Target: Endonuclease/exonuclease/phosphatase family protein, from Nocardia.

Target sequence: MQANLLFDGADPRALVEQVRARKVGVLTVNELTPAAVEMLGRAGLDEVLPHRYLSPGRTATGTGIWSSYPLSDTVEFDGFVLNQLAATAHITDVGPVRVFAFHPVPPVYGTRVWADELARLRGILERSPADPPVIVGGDFNATYDHAQFRAMLSGRFGDAAEQAGAGHLVTYPTDKPIPPLIGIDHILLAGGRAAEVSAVGLPGADHRALVARVHLDRERR

Starting binder, the first incumbent: GRRYFVDIRVEDIPGTDDYRVRIYYNPNGDDEDDYKLMEFLVNKDNEYRGILAALIMMYMYYEKRGAEKEFLKVVLRAIRRYLRLIRRQ

Backbone model:
């Protein structure tokens, strides 16, 4: 599941209910604040997803990973305006899976910085080993119509919504007179495929969340 | 409104599947006062959707920062124009 929370805007109970109902094993979060961490904990998120790697921020910078599986090899990448994270989840019956939580700046922040951050995130993914499988969640601040985002789908990474035949899932905005018309939130996969992907509402946020059911390649022994 | 407040320029990139898009803000309707707000590449097959996405992200960014209502109205007018263009496809 991928979710941009709009700071502490997303209803923490509604998010935890989705995590339970969908049996979410891995959650990536953008715009994570210390207040949202506390509110999600009180709503029961740590009970259903007890493993976490968090880099909360006072503004839009914060990012986090929650997991029902143990996390290791945690990384926060330097040289980005917003927080970019990775961790290895040890998924039962699959083995190690690399999880990335990405949040590049919006193009309006600075189109050159936006394009450079997308290119650097692509470079991180390309240098990731072919084993283990990879899951990427993020608010990429880009759609499939932007060349800078589509460049990330070259090689072994695919868009989960496209793989599942879900089409263009719109996620943004959800809280304004402009209805949800664009999809800037994505889940990417390597070493697996998506069976189903849906966009789900997050009361109080300005993004929909993405939920994917995926099949990951097993570790060879 | 005044079309000189937001000006969208599309350039063909020969030998590629992309257009280069530049979005300018012109507060006075004078070509000498153009401020470049964004520059990006869109796929030629999805030109209008790619520009619409950029305009929506621009509106949300500046609206959250308390930009002038007249500027936001001009951006909304551009959004509505591109929604109409998409429906005609």
């Amino acid at each position: 599941m991928q979710a941009n929370l709009l700071f502490d805007g997303a209803d923490p109970r509604a998010l935890v209910e989705q995590v339970r109902a969908r049996k979410v094993g891995v959650l990536t979060v953008n715009e994570l604040t210390p207040a949202a961490v506390e509110m999600l904990g009180r709503a029961g998120l740590d009970e259903v997803l007890p493993h976490r790697y968090l880099s909360p921020g006072r503004t839009a910078t914060g990012t986090g990973i929650w997991s029902s599986y143990p996390l290791s090899d945690t990384v926060e990448f330097d040289g980005f305006v917003l927080n970019q994270l990775a961790a290895t989840a040890h998924i039962t019956d699959v083995g190690p899976v690399r999880v990335f939580a990405f949040h590049p700046v919006p193009p309006v922040y600075g189109t050159r910085v936006w394009a450079d951050e997308l290119a650097r995130l692509r470079g991180i993914l390309e240098r990731s080993p072919a084993d283990p499988p990879v899951i990427v969640g993020g608010d990429f601040n880009a759609t499939y119509d932007h060349a800078q985002f589509r460049a990330m789908l070259s090689g072994r990474f695919g868009d989960a919504a496209e793989q599942a035949g879900a089409g263009h899932l719109v996620t943004y905005p959800t809280d304004k007179p402009i209805p949800p018309l664009i999809g800037i939130d994505h889940i990417l996969l390597a070493g697996g495929r998506a069976a189903e992907v849906s966009a789900v509402g997050l009361p109080g946020a300005d993004h929909r969340a993405l939920v994917a059911r995926v099949h990951l390649d097993r570790e060879r022994r | 409104g005044r079309r000189y407040f937001v000006d969208i320029r599309v350039e063909d990139i020969p030998g590629t599947d992309d257009y280069r898009v530049r979005i300018y803000y012109n507060p006075n309707g004078d070509d000498e006062d153009d401020y470049k707000l964004m520059e990006f590449l869109v796929n030629k097959d999805n030109e209008y959707r790619g520009i619409l996405a950029a305009l929506i992200m621009m509106y949300m960014y500046y609206e959250k920062r308390g930009a002038e209502k007249e500027f936001l109205k001009v951006v909304l007018r551009a959004i509505r124009r591109y929604l109409r263009l998409i429906r005609r496809q």

Every structure and every outcome here is computed, with binding judged from the modelled complexes and never measured.

## Step 1: L37E/V42R/M57T/Y61I

Problem: What happens when the binder takes L37E and V42R on strand 3, with M57T and Y61I on helix 1?

Solution: The predicted effect is strongly negative, and the incumbent stays. Its Met57 packs against the target's Pro107 and Asn141, and its Tyr61 against Pro106, Val108 and Tyr109. The variant has no reliable modelled pose, so its new contacts can't be read. Smaller Thr57 and Ile61 probably cover this greasy patch less well, though four changes share the result.

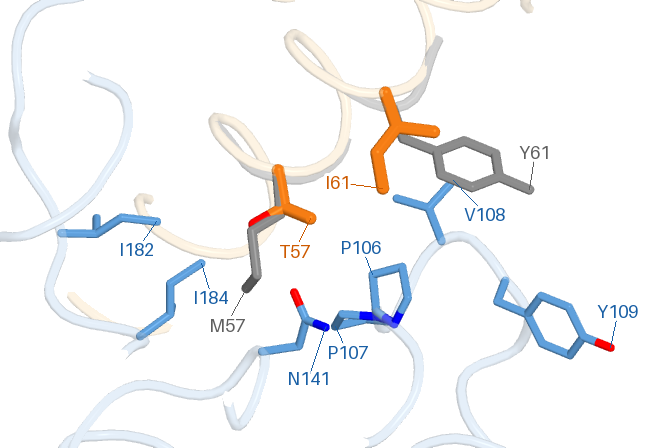
Close-up of M57T/Y61I, with old side chains gray, new ones orange, and the target's Pro106, Pro107, Val108, Tyr109, Asn141, Ile182 and Ile184 blue. Dashes in these pictures mark polar contacts in a single prediction; the description keeps to bonds found in a majority of the models.

## Step 2: E39K/G50L/E63Y/I79Q

Problem: How does the incumbent respond to E39K on strand 3, G50L and E63Y on helix 1, and I79Q on helix 2?

Solution: It ranks far lower, so the changes are dropped. In the incumbent, the backbones of Glu39 and Gly50 hydrogen-bond to the target's Thr111 and His146, while Glu63 forms a salt bridge with Lys176. Again the model settles on no trustworthy pose. One likely cost is charge, since Tyr63 cannot replace that salt bridge.

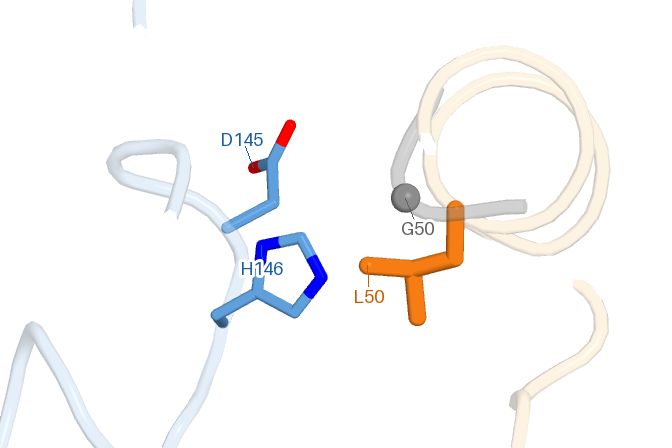
Close-up of G50L beside the target's Asp145 and His146.

## Step 3: E39Y/A53Y/A54S

Problem: Does added bulk help, through E39Y on strand 3 and A53Y on helix 1, with A54S alongside?

Solution: The modelled interface deteriorates, and the incumbent stays. Tyr39 keeps its backbone bond to the target's Thr111 and packs there too, while Tyr53 adds Thr143 to Ala53's contact with Ile182. Ser54, like Ala54, only grazes His146. Elsewhere, Gly50 loses its backbone bond to His146 and Ile56 its packing on Tyr172. Perhaps the larger side chains disturb these neighbours.

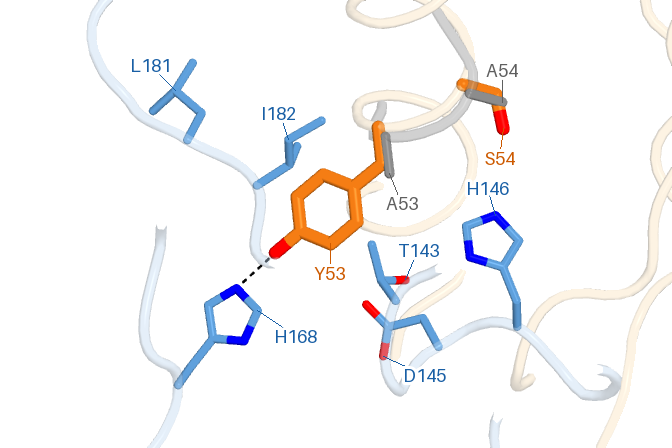
Close-up of A53Y/A54S beside the target's Thr143, Asp145, His146, His168, Leu181 and Ile182.

## Step 4: M38D/L41E/M60K

Problem: Can charge replace greasy side chains, with M38D and L41E on strand 3 and M60K on helix 1?

Solution: The predicted effect is close to nil, so the incumbent remains. Asp38 keeps the target's Pro107 but loses Val108. Glu41 gives up packing on Ala147 yet keeps the paired backbone bonds. Lys60 gains a salt bridge with Asp175, but Glu63 loses its own with Lys176. These charge gains and losses may roughly cancel.

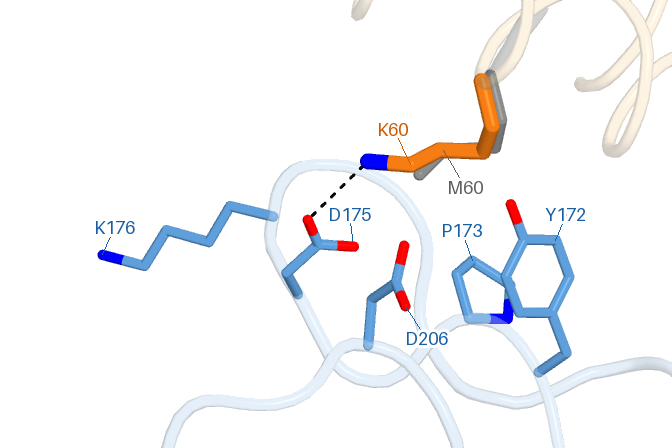
Close-up of M60K beside the target's Tyr172, Pro173, Asp175, Lys176 and Asp206.

## Step 5: L41E/M58I/L76W

Problem: What if L41E returns, now with M58I on helix 1 and L76W on helix 2?

Solution: This set ranks higher and becomes the incumbent. Glu41 again keeps its backbone pairing with the target's Ala147 while losing the packing. Ile58 still rests on Val108, and Trp76 on Ile178. Ile56 loses contact with Tyr172 and Ile178, and Met57 with Asn141. The contact changes therefore don't explain the gain, and no single change can claim it.

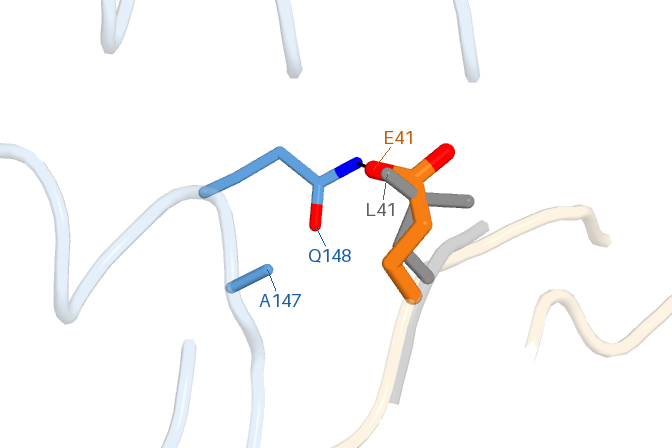
Close-up of L41E beside the target's Ala147 and Gln148.

## Step 6: N43S/N46G/L83I

Problem: Is there any effect from trimming strand 3 and the loop after it with N43S and N46G, plus L83I on helix 2?

Solution: The modelled interface improves, and all three changes carry forward. Ser43 preserves the backbone pairing with the target's Asp145, and Ile83 still packs on Leu181. Gly46, having no side chain, gives up Asn46's hydrogen bond and most of its contact with Asp145. On contacts alone this looks like a small loss, so the reason for the gain stays open.

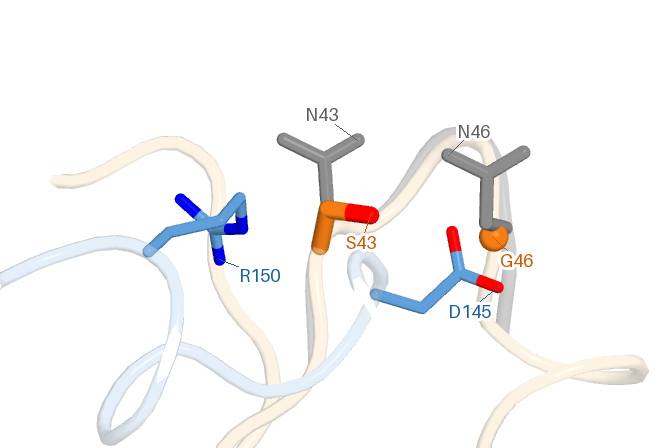
Close-up of N43S/N46G beside the target's Asp145 and Arg150.

## Step 7: D18E/A53D/Y62F

Problem: How do three modest-looking swaps fare: D18E on strand 2, with A53D and Y62F on helix 1?

Solution: Badly: the variant ranks far lower and is set aside. Glu18 keeps the charge of Asp18 but loses its salt bridge with the target's Arg150. Phe62 loses steady contact with Val108. Asp53 gains a hydrogen bond to Thr143, yet sits near Asp145, and repulsion between these two negative charges is a plausible part of the cost.

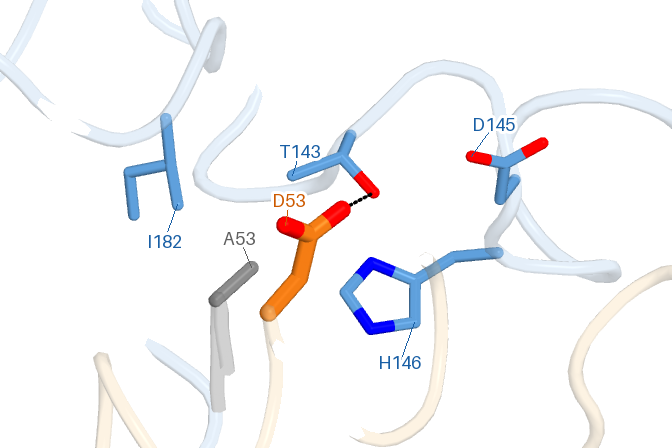
Close-up of A53D beside the target's Thr143, Asp145, His146 and Ile182.

## Step 8: G46Y/R49Y/Y61W/K64H

Problem: Can the incumbent absorb larger rings at G46Y in the loop and Y61W on helix 1, together with R49Y and K64H on that helix?

Solution: The predicted effect is strongly negative, and the incumbent holds. Its Arg49 forms a salt bridge with the target's Asp145, and its Lys64 another with Asp206. No dependable pose emerges for the variant, so the fate of these contacts is unknown. Uncharged Tyr49 cannot restore the first salt bridge, which may contribute.

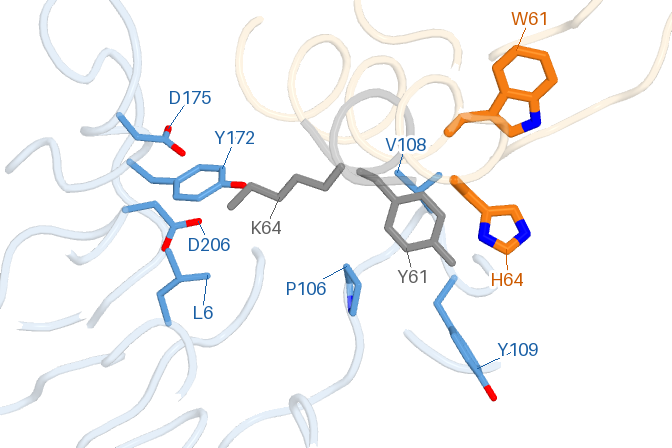
Close-up of Y61W/K64H, laid onto the earlier design's pose, beside the target's Leu6, Pro106, Val108, Tyr109, Tyr172, Asp175 and Asp206.

## Step 9: D18F/I56V/I83H

Problem: What does the binder lose or gain with D18F on strand 2, I56V on helix 1 and I83H on helix 2?

Solution: Neither much: it ranks about level, and the incumbent stays. Phe18 swaps the salt bridge with the target's Arg150 for packing on Ala147. Val56 keeps Pro173, Leu181 and Ile182 and adds Tyr172, while His83 still meets Leu181. Ser43 now hydrogen-bonds to Arg150, and Arg49 to His168. These new contacts may offset the lost salt bridge.

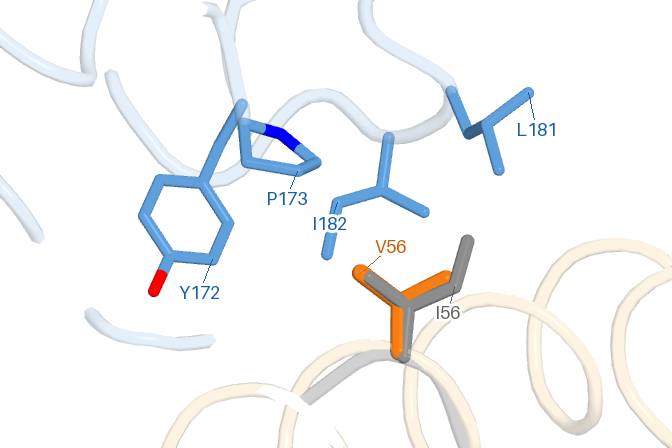
Close-up of I56V beside the target's Tyr172, Pro173, Leu181 and Ile182.

## Step 10: M38S/Y59D/Y61M/E63Q

Problem: Do M38S on strand 3 and Y59D, Y61M and E63Q on helix 1 suit the target?

Solution: By prediction they don't: the interface deteriorates severely, and the changes go no further. Ser38 loses Met38's packing on the target's Pro107, and Asp59 has no steady contact. Met61 keeps Val108 but loses Pro106 and Tyr109. Gln63 still hydrogen-bonds to Lys176, but being neutral it forms no salt bridge. The smaller greasy surface is a likely factor, among several.

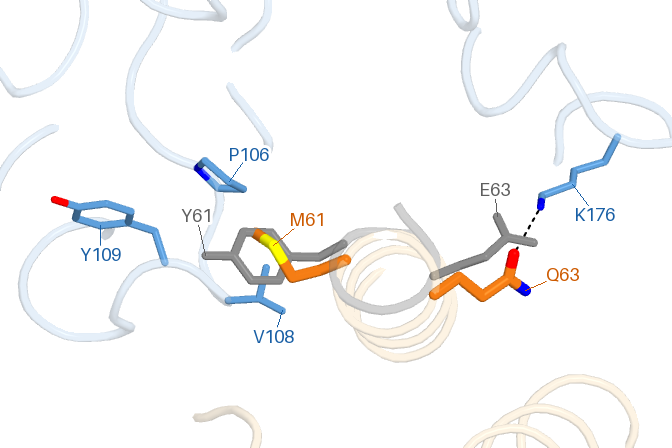
Close-up of Y61M/E63Q beside the target's Pro106, Val108, Tyr109 and Lys176.

## Step 11: M38A/E39S/K73E

Problem: What changes when strand 3 is pared down by M38A and E39S, while helix 2 takes K73E?

Solution: The ranking hardly moves, so the incumbent is kept. Ala38 loses the target's Pro107 and only brushes Thr111. Ser39 retains the backbone hydrogen bond to Thr111 and packs there as well. Residue 73 has no steady target contact before or after. The preserved backbone bond may help explain why position 39 takes a smaller side chain.

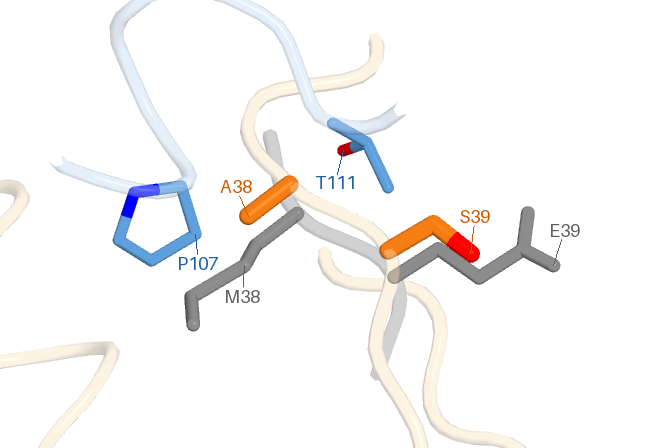
Close-up of M38A/E39S beside the target's Pro107 and Thr111.

## Step 12: E41L/A53S/I58L/V74L

Problem: Should strand 3 go back to leucine through E41L, joined by A53S and I58L on helix 1 and V74L on helix 2?

Solution: The variant ranks lower, and the incumbent stands. Leu41 regains packing on the target's Ala147 without losing the backbone pairing. Ser53 still touches Ile182, Leu58 still touches Val108, and residue 74 remains clear of the target. Only Val42's packing on Asp145 disappears. That is thin evidence, and the contacts don't account for the drop.

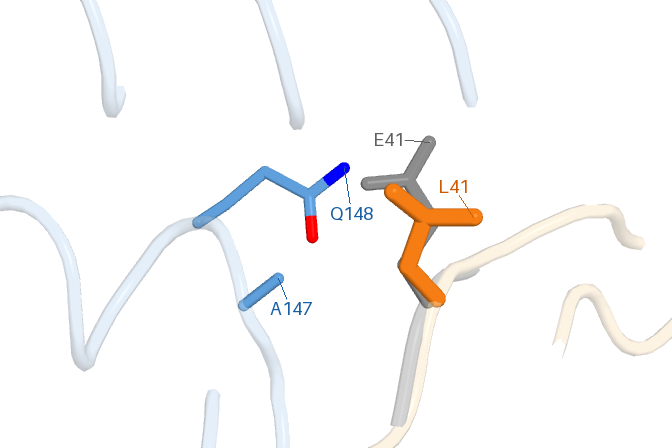
Close-up of E41L beside the target's Ala147 and Gln148.

## Step 13: M38H/R49I/E63P

Problem: Is a polar ring useful at M38H on strand 3 if helix 1 also takes R49I and E63P?

Solution: This combination ranks far lower and is rejected. His38 itself looks comfortable, keeping the target's Pro107 and adding a hydrogen bond to Thr111. However, Ile49 loses the salt bridge with Asp145 and Pro63 the one with Lys176; Lys64 also loses its link to Asp206. Removing two charged partners probably outweighs the gain at 38.

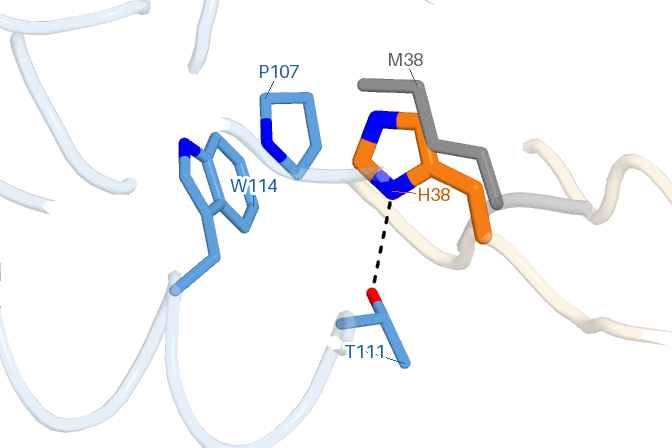
Close-up of M38H beside the target's Pro107, Thr111 and Trp114.

## Step 14: L37V/M38A/E39S/M60D

Problem: What if M38A/E39S returns with L37V on strand 3 and M60D on helix 1?

Solution: The predicted effect is positive, and this becomes the incumbent. Val37 and Ala38 only skim the target's Thr111, while Ser39 keeps its backbone bond there. Asp60 trades packing on Pro173 for a hydrogen bond to Tyr172 and a salt bridge with Lys176. It also sits near negative Asp175 and Asp206. Attraction to Lys176 may help on balance, but L37V arrives at the same time.

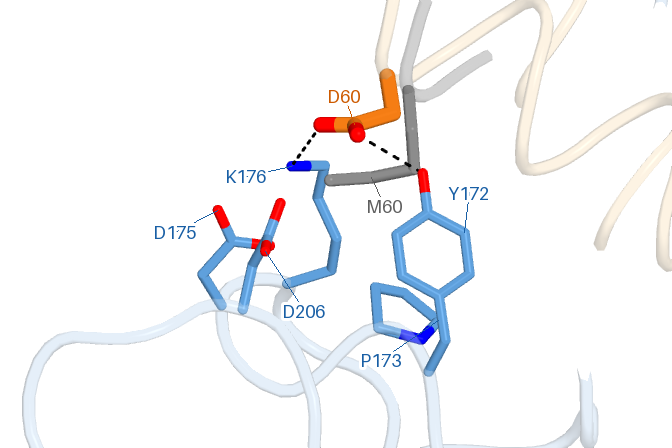
Close-up of M60D beside the target's Tyr172, Pro173, Asp175, Lys176 and Asp206.

## Step 15: E41L/I56V/Y62I

Problem: Does greasy trimming pay, with E41L on strand 3 and I56V and Y62I on helix 1?

Solution: It ranks lower, leaving the incumbent in place. Leu41 packs on the target's Ala147 but loses Glu41's hydrogen bond to Gln148. Val56 keeps Tyr172, Pro173 and Ile182. Ile62, smaller and not aromatic, loses steady contact with Val108. Which loss matters is unclear, because the changes come together.

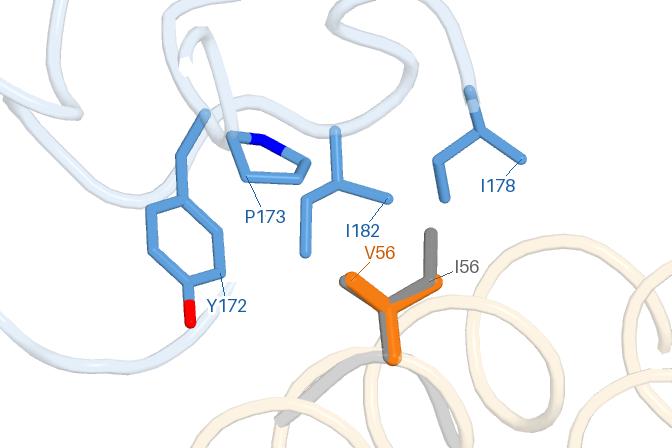
Close-up of I56V beside the target's Tyr172, Pro173, Ile178 and Ile182.

## Step 16: S39E/I56V/D60M

Problem: What follows from restoring two earlier residues, S39E on strand 3 and D60M on helix 1, alongside I56V?

Solution: Little: the variant ranks about equal and is not adopted. Glu39 keeps the backbone bond to the target's Thr111, and Val56 adds Leu181. Met60 loses the hydrogen bond to Tyr172 and the salt bridge with Lys176, but regains Pro173 and leaves the crowd of negative charges. Greasy contact may thus stand in for charge at position 60.

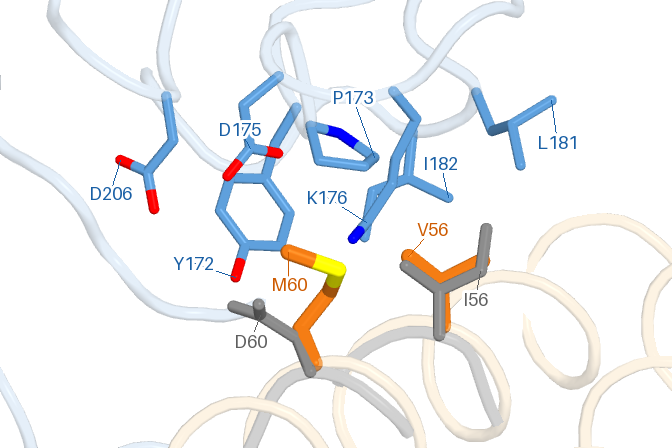
Close-up of I56V/D60M beside the target's Tyr172, Pro173, Asp175, Lys176, Leu181, Ile182 and Asp206.

## Step 17: D18Q/R49L/D60E

Problem: Can D18Q on strand 2 and R49L and D60E on helix 1 replace what is there?

Solution: The modelled interface deteriorates sharply, and the incumbent remains. Gln18 loses the salt bridge with the target's Arg150, and Leu49 the one with Asp145. Glu60 keeps its polar links to Tyr172 and Lys176 but no longer packs on them. Loss of the positive charge facing Asp145 is a plausible contributor, though not an isolated one.

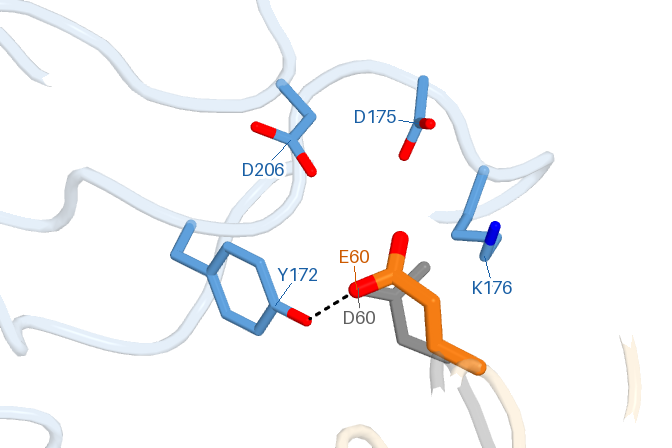
Close-up of D60E beside the target's Tyr172, Asp175, Lys176 and Asp206.

## Step 18: A38E/E41A/M57F

Problem: How does the incumbent take A38E and E41A on strand 3 with M57F on helix 1?

Solution: Its ranking is essentially unchanged, so the incumbent is retained. Glu38 packs on the target's Val108 and Thr111, and Ala41 keeps the backbone pairing with Ala147. Larger, aromatic Phe57 spreads over Pro106, Pro107, Val108, Asn141, Tyr172 and Ile184. Meanwhile Ile58 and Tyr62 lose Val108, and Gly50 its bond to His146, which may cancel the benefit.

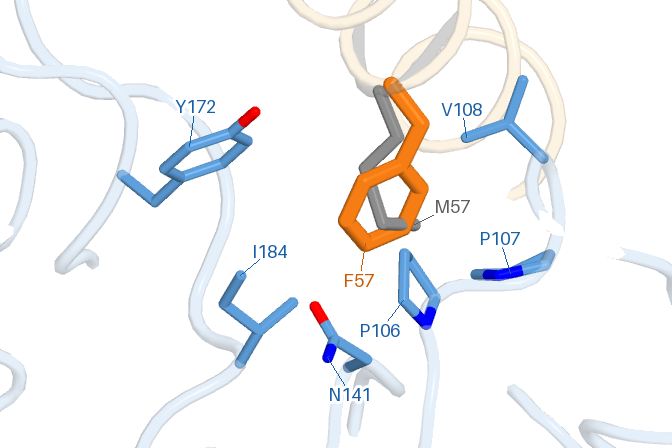
Close-up of M57F beside the target's Pro106, Pro107, Val108, Asn141, Tyr172 and Ile184.

## What this target wants from a binder

The design from step 14 is the overall best, and it ranks far above the start by prediction.

Final design: GRRYFVDIRVEDIPGTDDYRVRIYYNPNGDDEDDYKVASFEVSKDGEYRGILAALIMIYDYYEKRGAEKEFLKVVWRAIRRYIRLIRRQ

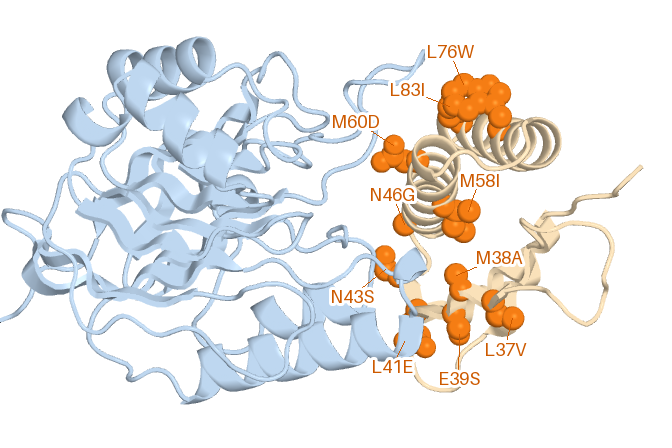
The whole final complex, with the target pale blue, the binder pale orange, and the side chains that differ from the start shown as orange spheres.

The predictions favor a positive side chain at 49, facing the target's Asp145, and a negative one at 63, facing Lys176. Every replacement tried at either position sits in a far lower-ranked set, though always in company. Tyr61, against Val108, follows the same pattern.

Strand 3 relies largely on its backbone. Position 39 accepts Ser or Glu, and 41 accepts Glu or Ala, while returning Leu to 41 accompanies a drop twice. Position 38 is tolerant, with Ala in the best design.

On helix 1, small Ala53 is the safest choice, since Tyr, Ser and Asp all appear in losing sets. Ile or Val serves at 56, and Met or Phe at 57. Position 60 works with Met or Asp. Asp18 pairs with Arg150, yet Phe18 costs nothing clear.

What to avoid, then, is removing charges that face Asp145 or Lys176, placing a negative charge at 53 near Asp145, and shrinking the greasy cover over Pro106 to Tyr109. Because changes were made in groups, these remain leanings, not proofs.